Designing an antibody Fv against PurS

How can a binder grip a surface where charged side chains crowd around small hydrophobic patches? This site on the bacterial protein PurS, a subunit of phosphoribosylformylglycinamidine synthase, mixes lysines and acidic residues with aromatic rings and exposed backbone. Any group that covers it must make up for the water it displaces. All structures and binding outcomes here are computed predictions, not measurements.

Target sequence: MKVKVFVKLKEGVLDPQGQTILGSIGRMGYDFATEVRVGKFFEIEVKDKSCEKELEKISADLLSNPIIEEYSIEFVD

Starting Fv: VH: QVQLVQSGAEVKKPGASVKVSCKASGYTFTSSDMHWVRQAPGQGLEWIGKIHPHNDGTHFNQKFEDRATLTVDRSTSTVYMELSSLRSEDTAVYYCAKSDIWNRDYWGQGTTVTVSS VL: DIQMTQSPSSLSASVGDRVTITCRTSGNIGNTLAWYQQKPGKAPKLLIYNAASLADAVPSRFSGSGSGTDYTLTISSLQPEDFATYYCQHRGYLSSTFGGGTKVEIK

In silico complex, binder last:
């Protein structure tokens, strides 16, 4: 069974990597992009659904920084 | 199905405190911030503050910083907003609200707080 | 704190009219701006986020534009169900501010 944990910066948090990528798109001669926000996700193989509480703890304590990030957990059918 | 269910209407006297609850369900409670917003009768929306349910981190509108307290009970997935030293101008509907990382918005049904002598 | 100046405070329009509502901010907010619709007795409904992104299930007659300190909500062809009050919101990292609101009345 697979779990996906998605992590994104909170609204209003500066994203230097996104800003650098946006600048690079402009330097390539393109003007269609107005903003780039970088996120991450983790694919985790689990034995079964009984790990939900442990996944919540791992997501908050290890996979993200709750000061500047938010997350969503999805179990994949 | 994300749901935010708030406690019932309150009637208070000036100088008292009120504590409004917001019970969350249908998502990972500790994954994102919870916001509080109020609206006085015939008036606009006013942001009160926010709390992160994982670490209890709070930020407030400067207007409310001295009187508002936000807390969580993680075992019941509930956020509490307490407003002290109530005045008649605190009469309003109080909402809890959140967004998820996909920019979907969720609002509680609102709690009417009436402050009158 | 960012101050939000929303105009007009109210307007009257006919079905089919193009309606434009503006929101000016006291400082550059980097497009962290949302627009809400609110009908009497109901919680606000998100229309636009990130200045120009249409929220789920919102009709395409609604659009957002602007940058820096100047933002606009446009309703391209006003419908009877669009009678409501509209709010802009700055969604900052540490704090948030709502505009004063715009009441849209159908003639």
């Amino acid at each position: 069974m697979k779990v996906k944990v998605f992590v994104k910066l909170k609204e209003g948090v500066l994203d230097p990597q996104g800003q650098t990528i946006l600048g690079s798109i402009g330097r390539m001669g393109y003007d269609f992009a107005t903003e780039v926000r970088v996120g991450k996700f983790f694919e985790i193989e689990v034995k079964d659904k009984s790990c939900e509480k442990e996944l919540e703890k791992i997501s908050a304590d290890l996979l993200s920084n709750p000061i500047i990030e938010e997350y969503s957990i999805e179990f994949v059918d | 199905q994300v749901q935010l269910v708030q406690s019932g209407a309150e009637v208070k006297k000036p100088g008292a405190s009120v504590k409004v609850s917001c019970k969350a369900s249908g998502y990972t409670f500790t994954s994102s911030d919870m916001h509080w917003v109020r609206q006085a009768p015939g008036q606009g929306l006013e942001w009160i503050g926010k709390i992160h349910p994982h670490n209890d981190g709070t930020h407030f509108n400067q207007k409310f910083e001295d009187r508002a307290t936000l807390t969580v009970d993680r075992s019941t997935s509930t956020v509490y907003m307490e407003l002290s030293s109530l005045r008649s101008e605190d009469t309003a509907v109080y909402y809890c609200a959140k967004s998820d990382i996909w920019n979907r918005d969720y609002w509680g049904q609102g709690t009417t707080v009436t402050v009158s002598s | 704190d960012i101050q939000m100046t929303q105009s007009p405070s109210s307007l009257s329009a006919s079905v089919g009219d193009r309606v434009t509502i503006t929101c000016r901010t006291s400082g550059n907010i980097g497009n962290t701006l949302a627009w809400y619709q609110q009908k009497p007795g109901k919680a606000p409904k998100l229309l636009i986020y990130n200045a120009a992104s249409l929220a789920d299930a919102v009709p395409s007659r609604f659009s957002g534009s602007g940058s820096g300190t100047d933002y606009t909500l446009t309703i391209s062809s006003l419908q009877p169900e669009d009678f409501a009050t509209y709010y802009c919101q700055h969604r900052g990292y540490l704090s948030s501010t709502f505009g004063g609101g715009t009441k849209v009345e159908i003639k």

Numbering runs sequentially along each chain, not by an antibody convention. Each trial alters the baseline, meaning the best design so far, and is compared with it.

Trial 1. What would you expect heavy-chain H52L+H54R+N55M to do to binding strength?

Result: The prediction is weaker binding, so the baseline stays. In CDR-H2, R54 turns histidine's hydrogen bond to target D61 into a salt bridge, and M55 settles against target P66 and I67, which asparagine only grazes. L52, like the histidine before it, hardly reaches target K10 or P66. The added contacts do not explain the loss, and no single replacement can be blamed.

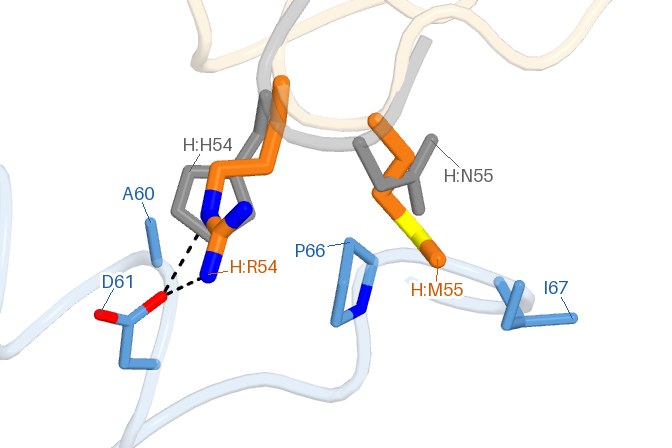
Heavy-chain H54R+N55M beside target A60, D61, P66 and I67, with old side chains gray, new ones orange and target residues blue. Only one of the repeated predictions is pictured each time, with dashes for its possible hydrogen bonds; the text follows the consensus of the predictions, so the two can differ.

Trial 2. How would you rate heavy-chain H52Y as a modification?

Result: It is predicted to be beneficial and joins the baseline. Histidine only brushes target K10, P66 and E69, whereas tyrosine rests against K10 and P66. An aromatic face suits both a proline ring and the hydrocarbon stem of lysine, which probably accounts for the gain. Light-chain Y93 loses touch with target I68, but a like-charge approach between heavy-chain K50 and target K10 also disappears.

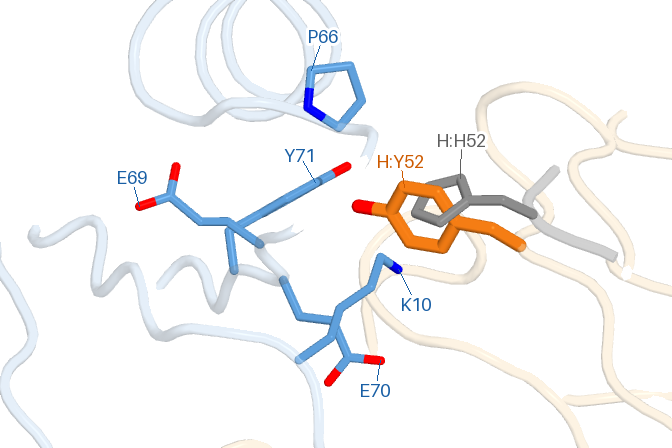
Heavy-chain H52Y with target K10, P66 and E69.

Trial 3. Is the heavy-chain Y52D variant likely to gain or lose affinity?

Result: It is predicted to lose affinity, and Y52 stays. Aspartate forms a salt bridge with target K10 but gives up the ring's packing against K10 and P66. That lysine already pairs with heavy-chain D33, so another acid may add too little to repay the lost cover.

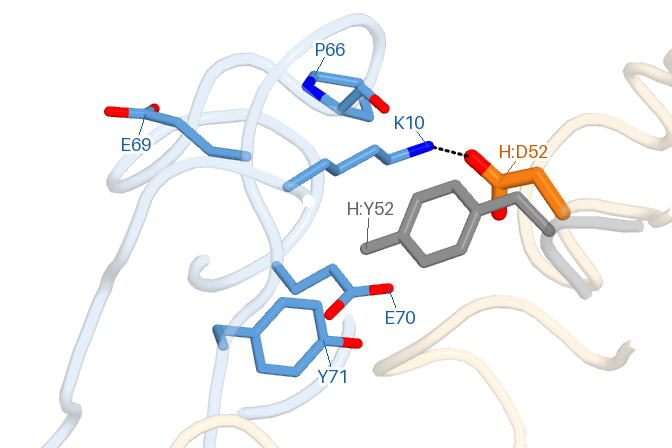
Heavy-chain Y52D with target K10, P66 and E69.

Trial 4. What, if anything, should heavy-chain I101E do to binding?

Result: It is predicted to weaken binding greatly and is dropped. In CDR-H3, isoleucine lies against target F6, K8, E70, Y71 and S72, and hydrogen bonds to K8 through the backbone. The variant cannot be placed reliably, so its contacts are unknown. Plausibly, burying a carboxylate beside target F6 and E70 costs too much in desolvation and repulsion.

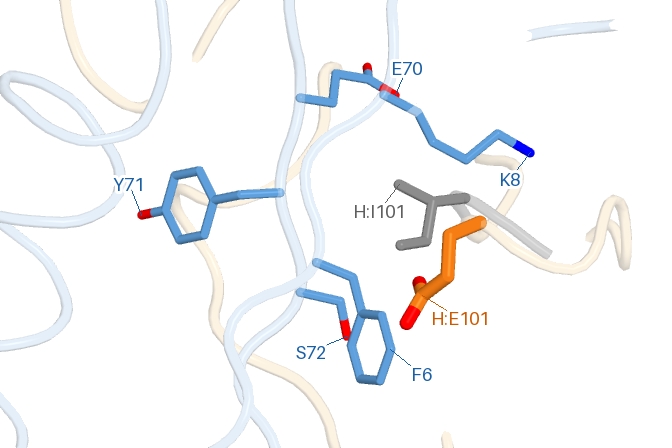
Heavy-chain I101E, overlaid on the baseline's pose, with target F6, K8, E70, Y71 and S72.

Trial 5. How would you rate heavy-chain T28Y together with light-chain T32H+G92W?

Result: Harmful, by prediction, and the baseline is unchanged. Heavy-chain Y28 keeps threonine's contacts with target E56 and Y71, reaches I73 and hydrogen bonds to E52. Light-chain H32 and W92 press on target G12, previously only skimmed. Elsewhere, heavy-chain Y52 loses target K10, and light-chain Y93 trades its hydrogen bond to the target I67 backbone for one to E11. The added bulk may disturb useful neighbors, though the three effects cannot be separated.

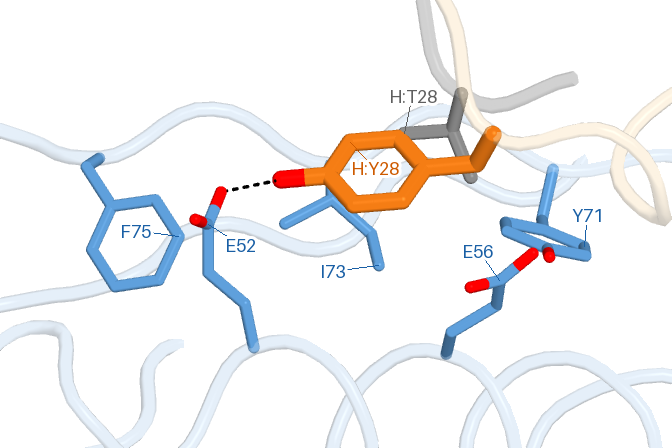
Heavy-chain T28Y with target E52, E56, Y71 and I73.

Trial 6. Would light-chain A52N gain or lose affinity?

Result: Likely neither; predicted affinity holds, and alanine stays. In CDR-L2, asparagine hydrogen bonds to target T34, which alanine scarcely meets. At the rim of an interface, such a bond may merely substitute for one to water.

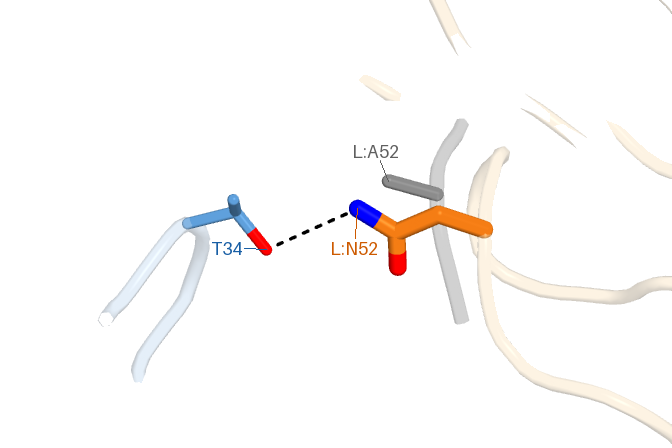
Light-chain A52N with target T34.

Trial 7. What would you expect from heavy-chain S31K with light-chain A52S+R91Q?

Result: Much weaker binding is predicted, and none is kept. In the baseline, heavy-chain S31 sits against target Y71, with a hydrogen bond joining their backbones. Light-chain R91 forms a salt bridge with target E11, while light-chain A52 lies near target T34. No trustworthy arrangement emerges for the variant. Lysine might crowd the backbone pairing, and glutamine cannot supply arginine's charge, but neither explanation is tested alone.

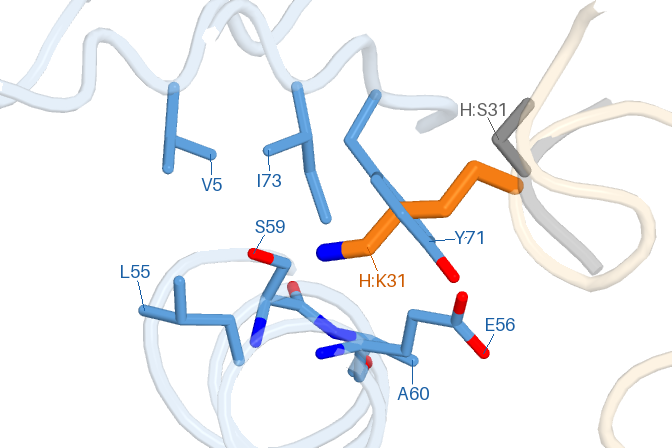
Heavy-chain S31K, overlaid on the baseline's pose, with target E56, S59, A60 and Y71.

Trial 8. How does heavy-chain I101L rate as a modification?

Result: The prediction is beneficial, and L101 is carried forward. Leucine keeps isoleucine's contacts with target F6, K8, E70, Y71 and S72, including the backbone hydrogen bond, and neighboring heavy-chain W102 now reaches target S72. The contacts say little more. Moving the branch point outward may improve the fit while preserving the hydrophobic character that glutamate lacks.

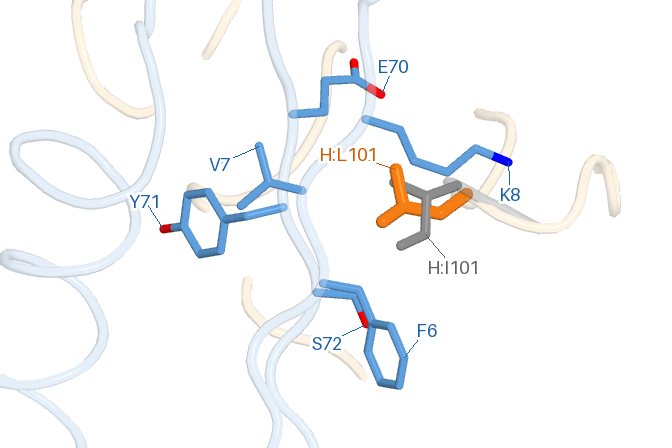
Heavy-chain I101L with target F6, K8, E70, Y71 and S72.

Trial 9. Is light-chain T32N likely to raise or lower affinity?

Result: Computed affinity is about the same, so threonine remains. Both small polar side chains in CDR-L1 make only glancing contact with target G12, leaving little to gain or lose.

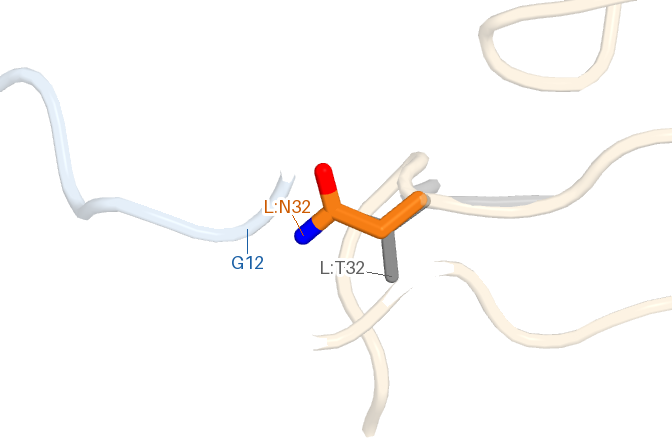
Light-chain T32N with target G12.

Trial 10. What should heavy-chain Y52W do to the strength of binding?

Result: It is predicted to weaken binding sharply, and Y52 stays. Tryptophan still meets target P66 but no longer covers K10. New contacts from heavy-chain S32 to target E70 and from light-chain Y93 to target K10 do not compensate. The fused ring may be the wrong shape to lie against both lysine and proline, so aromatic character alone seems insufficient.

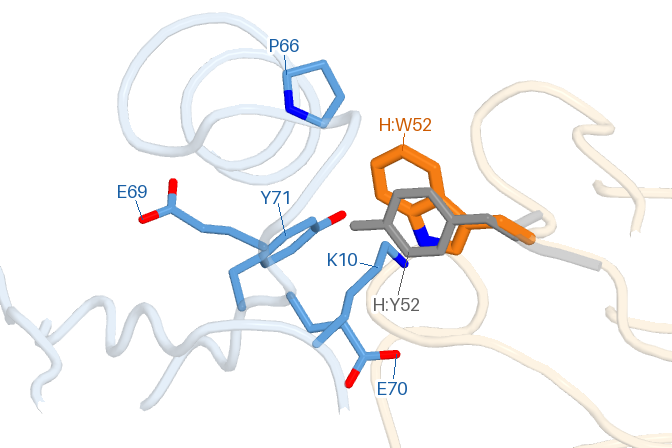
Heavy-chain Y52W with target K10, P66 and E69.

Trial 11. How would you rate heavy-chain Y52L combined with light-chain A52G+R91S?

Result: Very harmful in the model, and the set is discarded. Heavy-chain L52 keeps target P66 but loses K10, which again lies near the like charge of heavy-chain K50. Light-chain G52 gives up alanine's contact with target T34, on which it rests in this baseline. Light-chain S91 touches target E11 without arginine's salt bridge. Any of these losses could contribute.

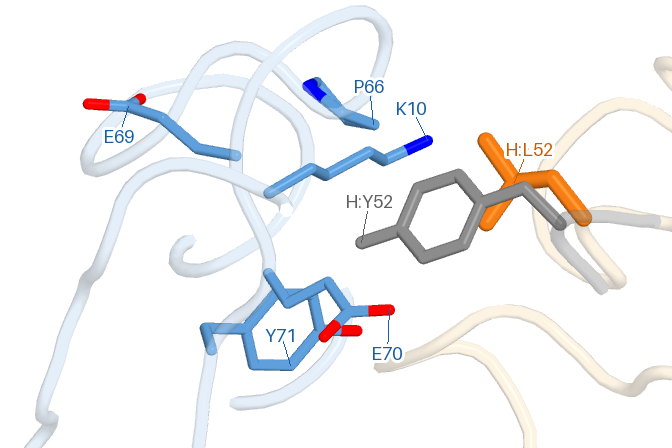
Heavy-chain Y52L with target K10, P66 and E69.

Trial 12. Would heavy-chain Y52F+H54F with light-chain Y93G gain or lose affinity?

Result: A large loss is predicted, and the baseline stands. F52 preserves the packing against target K10 and P66. F54 lies along target A60, D61 and P66 but lacks histidine's hydrogen bond to D61. In CDR-L3, glycine removes the ring that covers target G12 and V13, along with the hydrogen bond to the I67 backbone. Losing light-chain Y93 is a plausible cause, though it is not isolated.

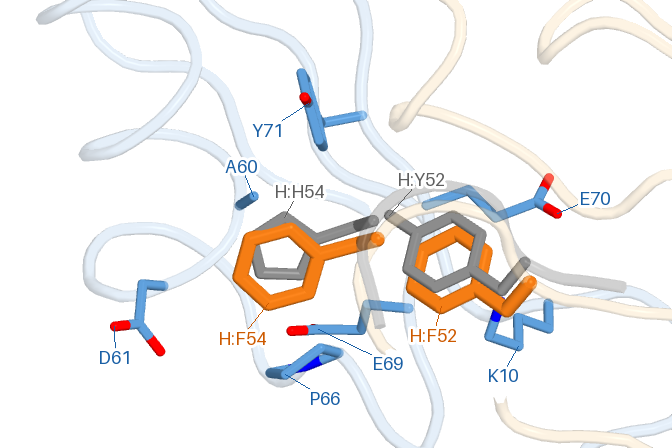
Heavy-chain Y52F+H54F with target K10, A60, D61 and P66.

Trial 13. What would heavy-chain T28I plus light-chain T32G+Y93R do to binding?

Result: They are expected to weaken it and are not kept. Heavy-chain I28 adds target I73 to its contacts with E56 and Y71. Light-chain G32 loses its faint touch on target G12, while adjacent N31 gains hydrogen bonds to target T34 and E35. Light-chain R93 still lies against target G12 and V13 but makes no hydrogen bond to I67. That bond also vanishes in trials 5 and 12, which suggests, without proving, that it matters.

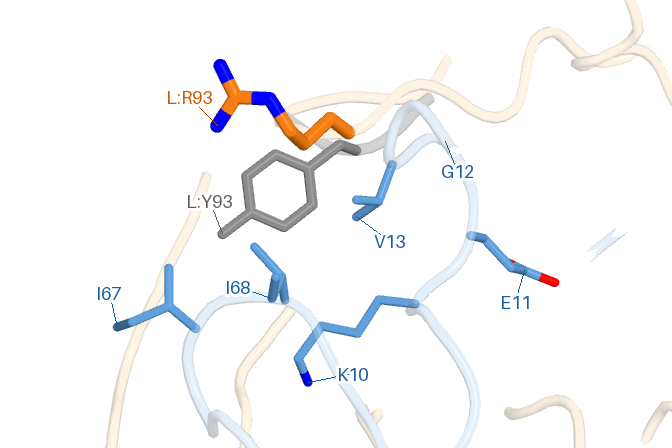
Light-chain Y93R with target G12, V13 and I67.

Trial 14. How do heavy-chain Y52D+L101F and light-chain S53T rate together?

Result: They are predicted to be strongly harmful, so nothing changes. D52 again trades ring packing for a salt bridge with target K10, an unfavorable exchange in trial 3. F101 retains leucine's contacts and adds target V7, while light-chain T53 loses serine's marginal contact with target T34. Notably, the backbone hydrogen bonds from heavy-chain S31 and D33 to target Y71 and E70 disappear. The larger ring may push CDR-H1 off the target strand, but its share of the loss is unknown.

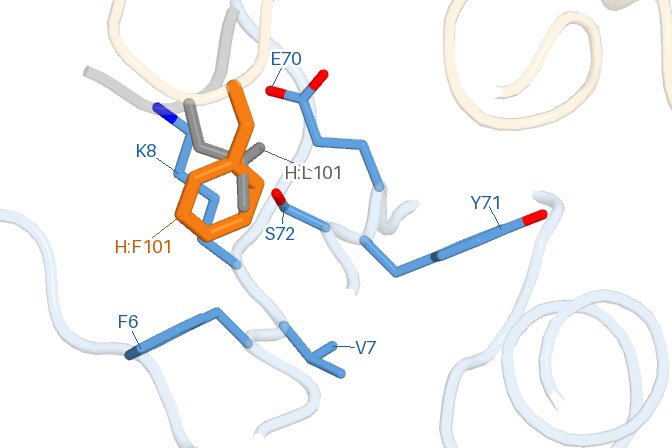
Heavy-chain L101F with target F6, V7, K8, E70, Y71 and S72.

Trial 15. Is the heavy-chain S32T+H54Y+G57L variant likely to gain or lose affinity?

Result: It is predicted to gain affinity, and all three enter the baseline. T32 rests against target E70, which serine only grazes. Y54 keeps the hydrogen bond to target D61 while covering A60, D61 and P66. L57 reaches target I67, where glycine makes no lasting contact, and light-chain Y93 regains target K10. Adding cover without sacrificing a hydrogen bond is a reasonable explanation, although this trial cannot divide the credit.

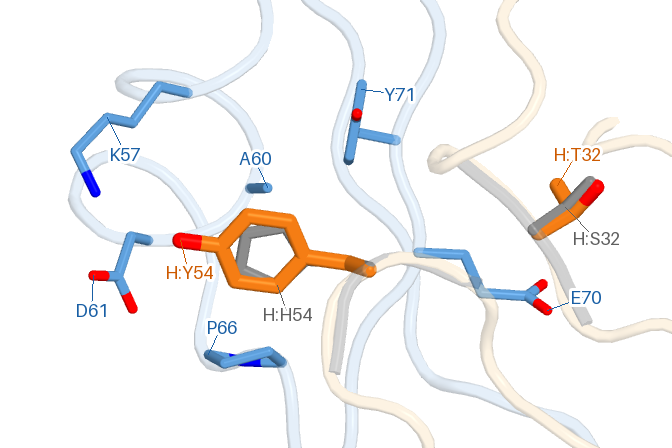
Heavy-chain S32T+H54Y with target A60, D61, P66 and E70.

Trial 16. What, if anything, would heavy-chain T32S do to binding?

Result: Probably nothing; predicted binding is about level, and T32 stays. Removing the methyl group loosens the contact with target E70 at no evident cost. The preceding gain therefore seems to come from H54Y, G57L or both.

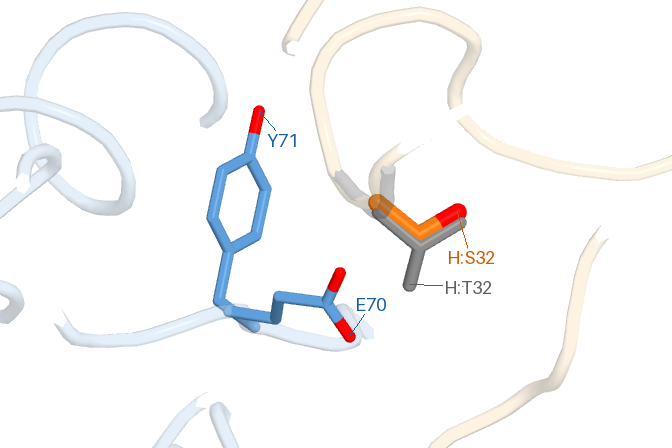
Heavy-chain T32S with target E70 and Y71.

The best design overall is the one from trial 15, carrying heavy-chain S32T+H52Y+H54Y+G57L+I101L and the original light chain. Its interface is modeled with confidence, and it is predicted to bind far better than the starting Fv.

Final Fv: VH: QVQLVQSGAEVKKPGASVKVSCKASGYTFTSTDMHWVRQAPGQGLEWIGKIYPYNDLTHFNQKFEDRATLTVDRSTSTVYMELSSLRSEDTAVYYCAKSDLWNRDYWGQGTTVTVSS VL: DIQMTQSPSSLSASVGDRVTITCRTSGNIGNTLAWYQQKPGKAPKLLIYNAASLADAVPSRFSGSGSGTDYTLTISSLQPEDFATYYCQHRGYLSSTFGGGTKVEIK

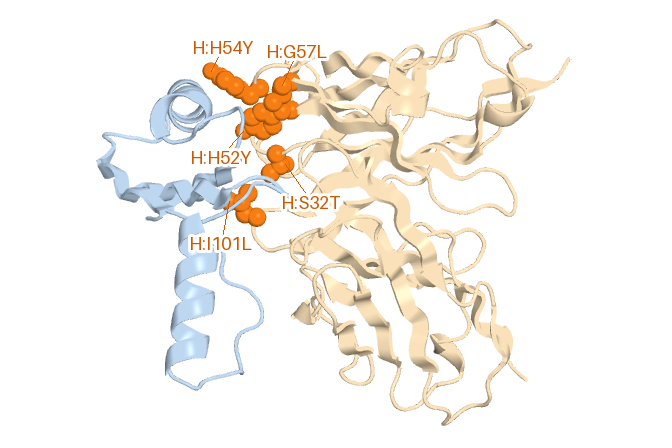
The whole final complex, with the target pale blue, the binder pale orange and side chains that differ from the start as orange spheres.

What does this target want from a binder? The predictions favor well-fitted nonpolar cover added around existing polar contacts. The clearest preferences are tyrosine at heavy-chain 52, spanning target K10 and P66, and leucine at heavy-chain 101, beside target F6 and K8 and next to heavy-chain W102. Heavy-chain Y54 and L57 are favored as a pair, offering a hydrogen-bonding ring to target D61 and an aliphatic side chain to target I67.

The favored designs also preserve the backbone bonds from heavy-chain S31 and D33 to the target strand, the salt bridges from heavy-chain D33 to target K10 and light-chain R91 to target E11, and the ring and hydrogen bond of light-chain Y93. Support for these comes only from the modeled structures and combined replacements. Heavy-chain 32, light-chain 32 and light-chain 52 tolerate the small polar replacements tried there alone.

The predictions argue against an acid at heavy-chain 52 or 101, tryptophan at heavy-chain 52, and extra contacts gained at the expense of the backbone hydrogen bonds.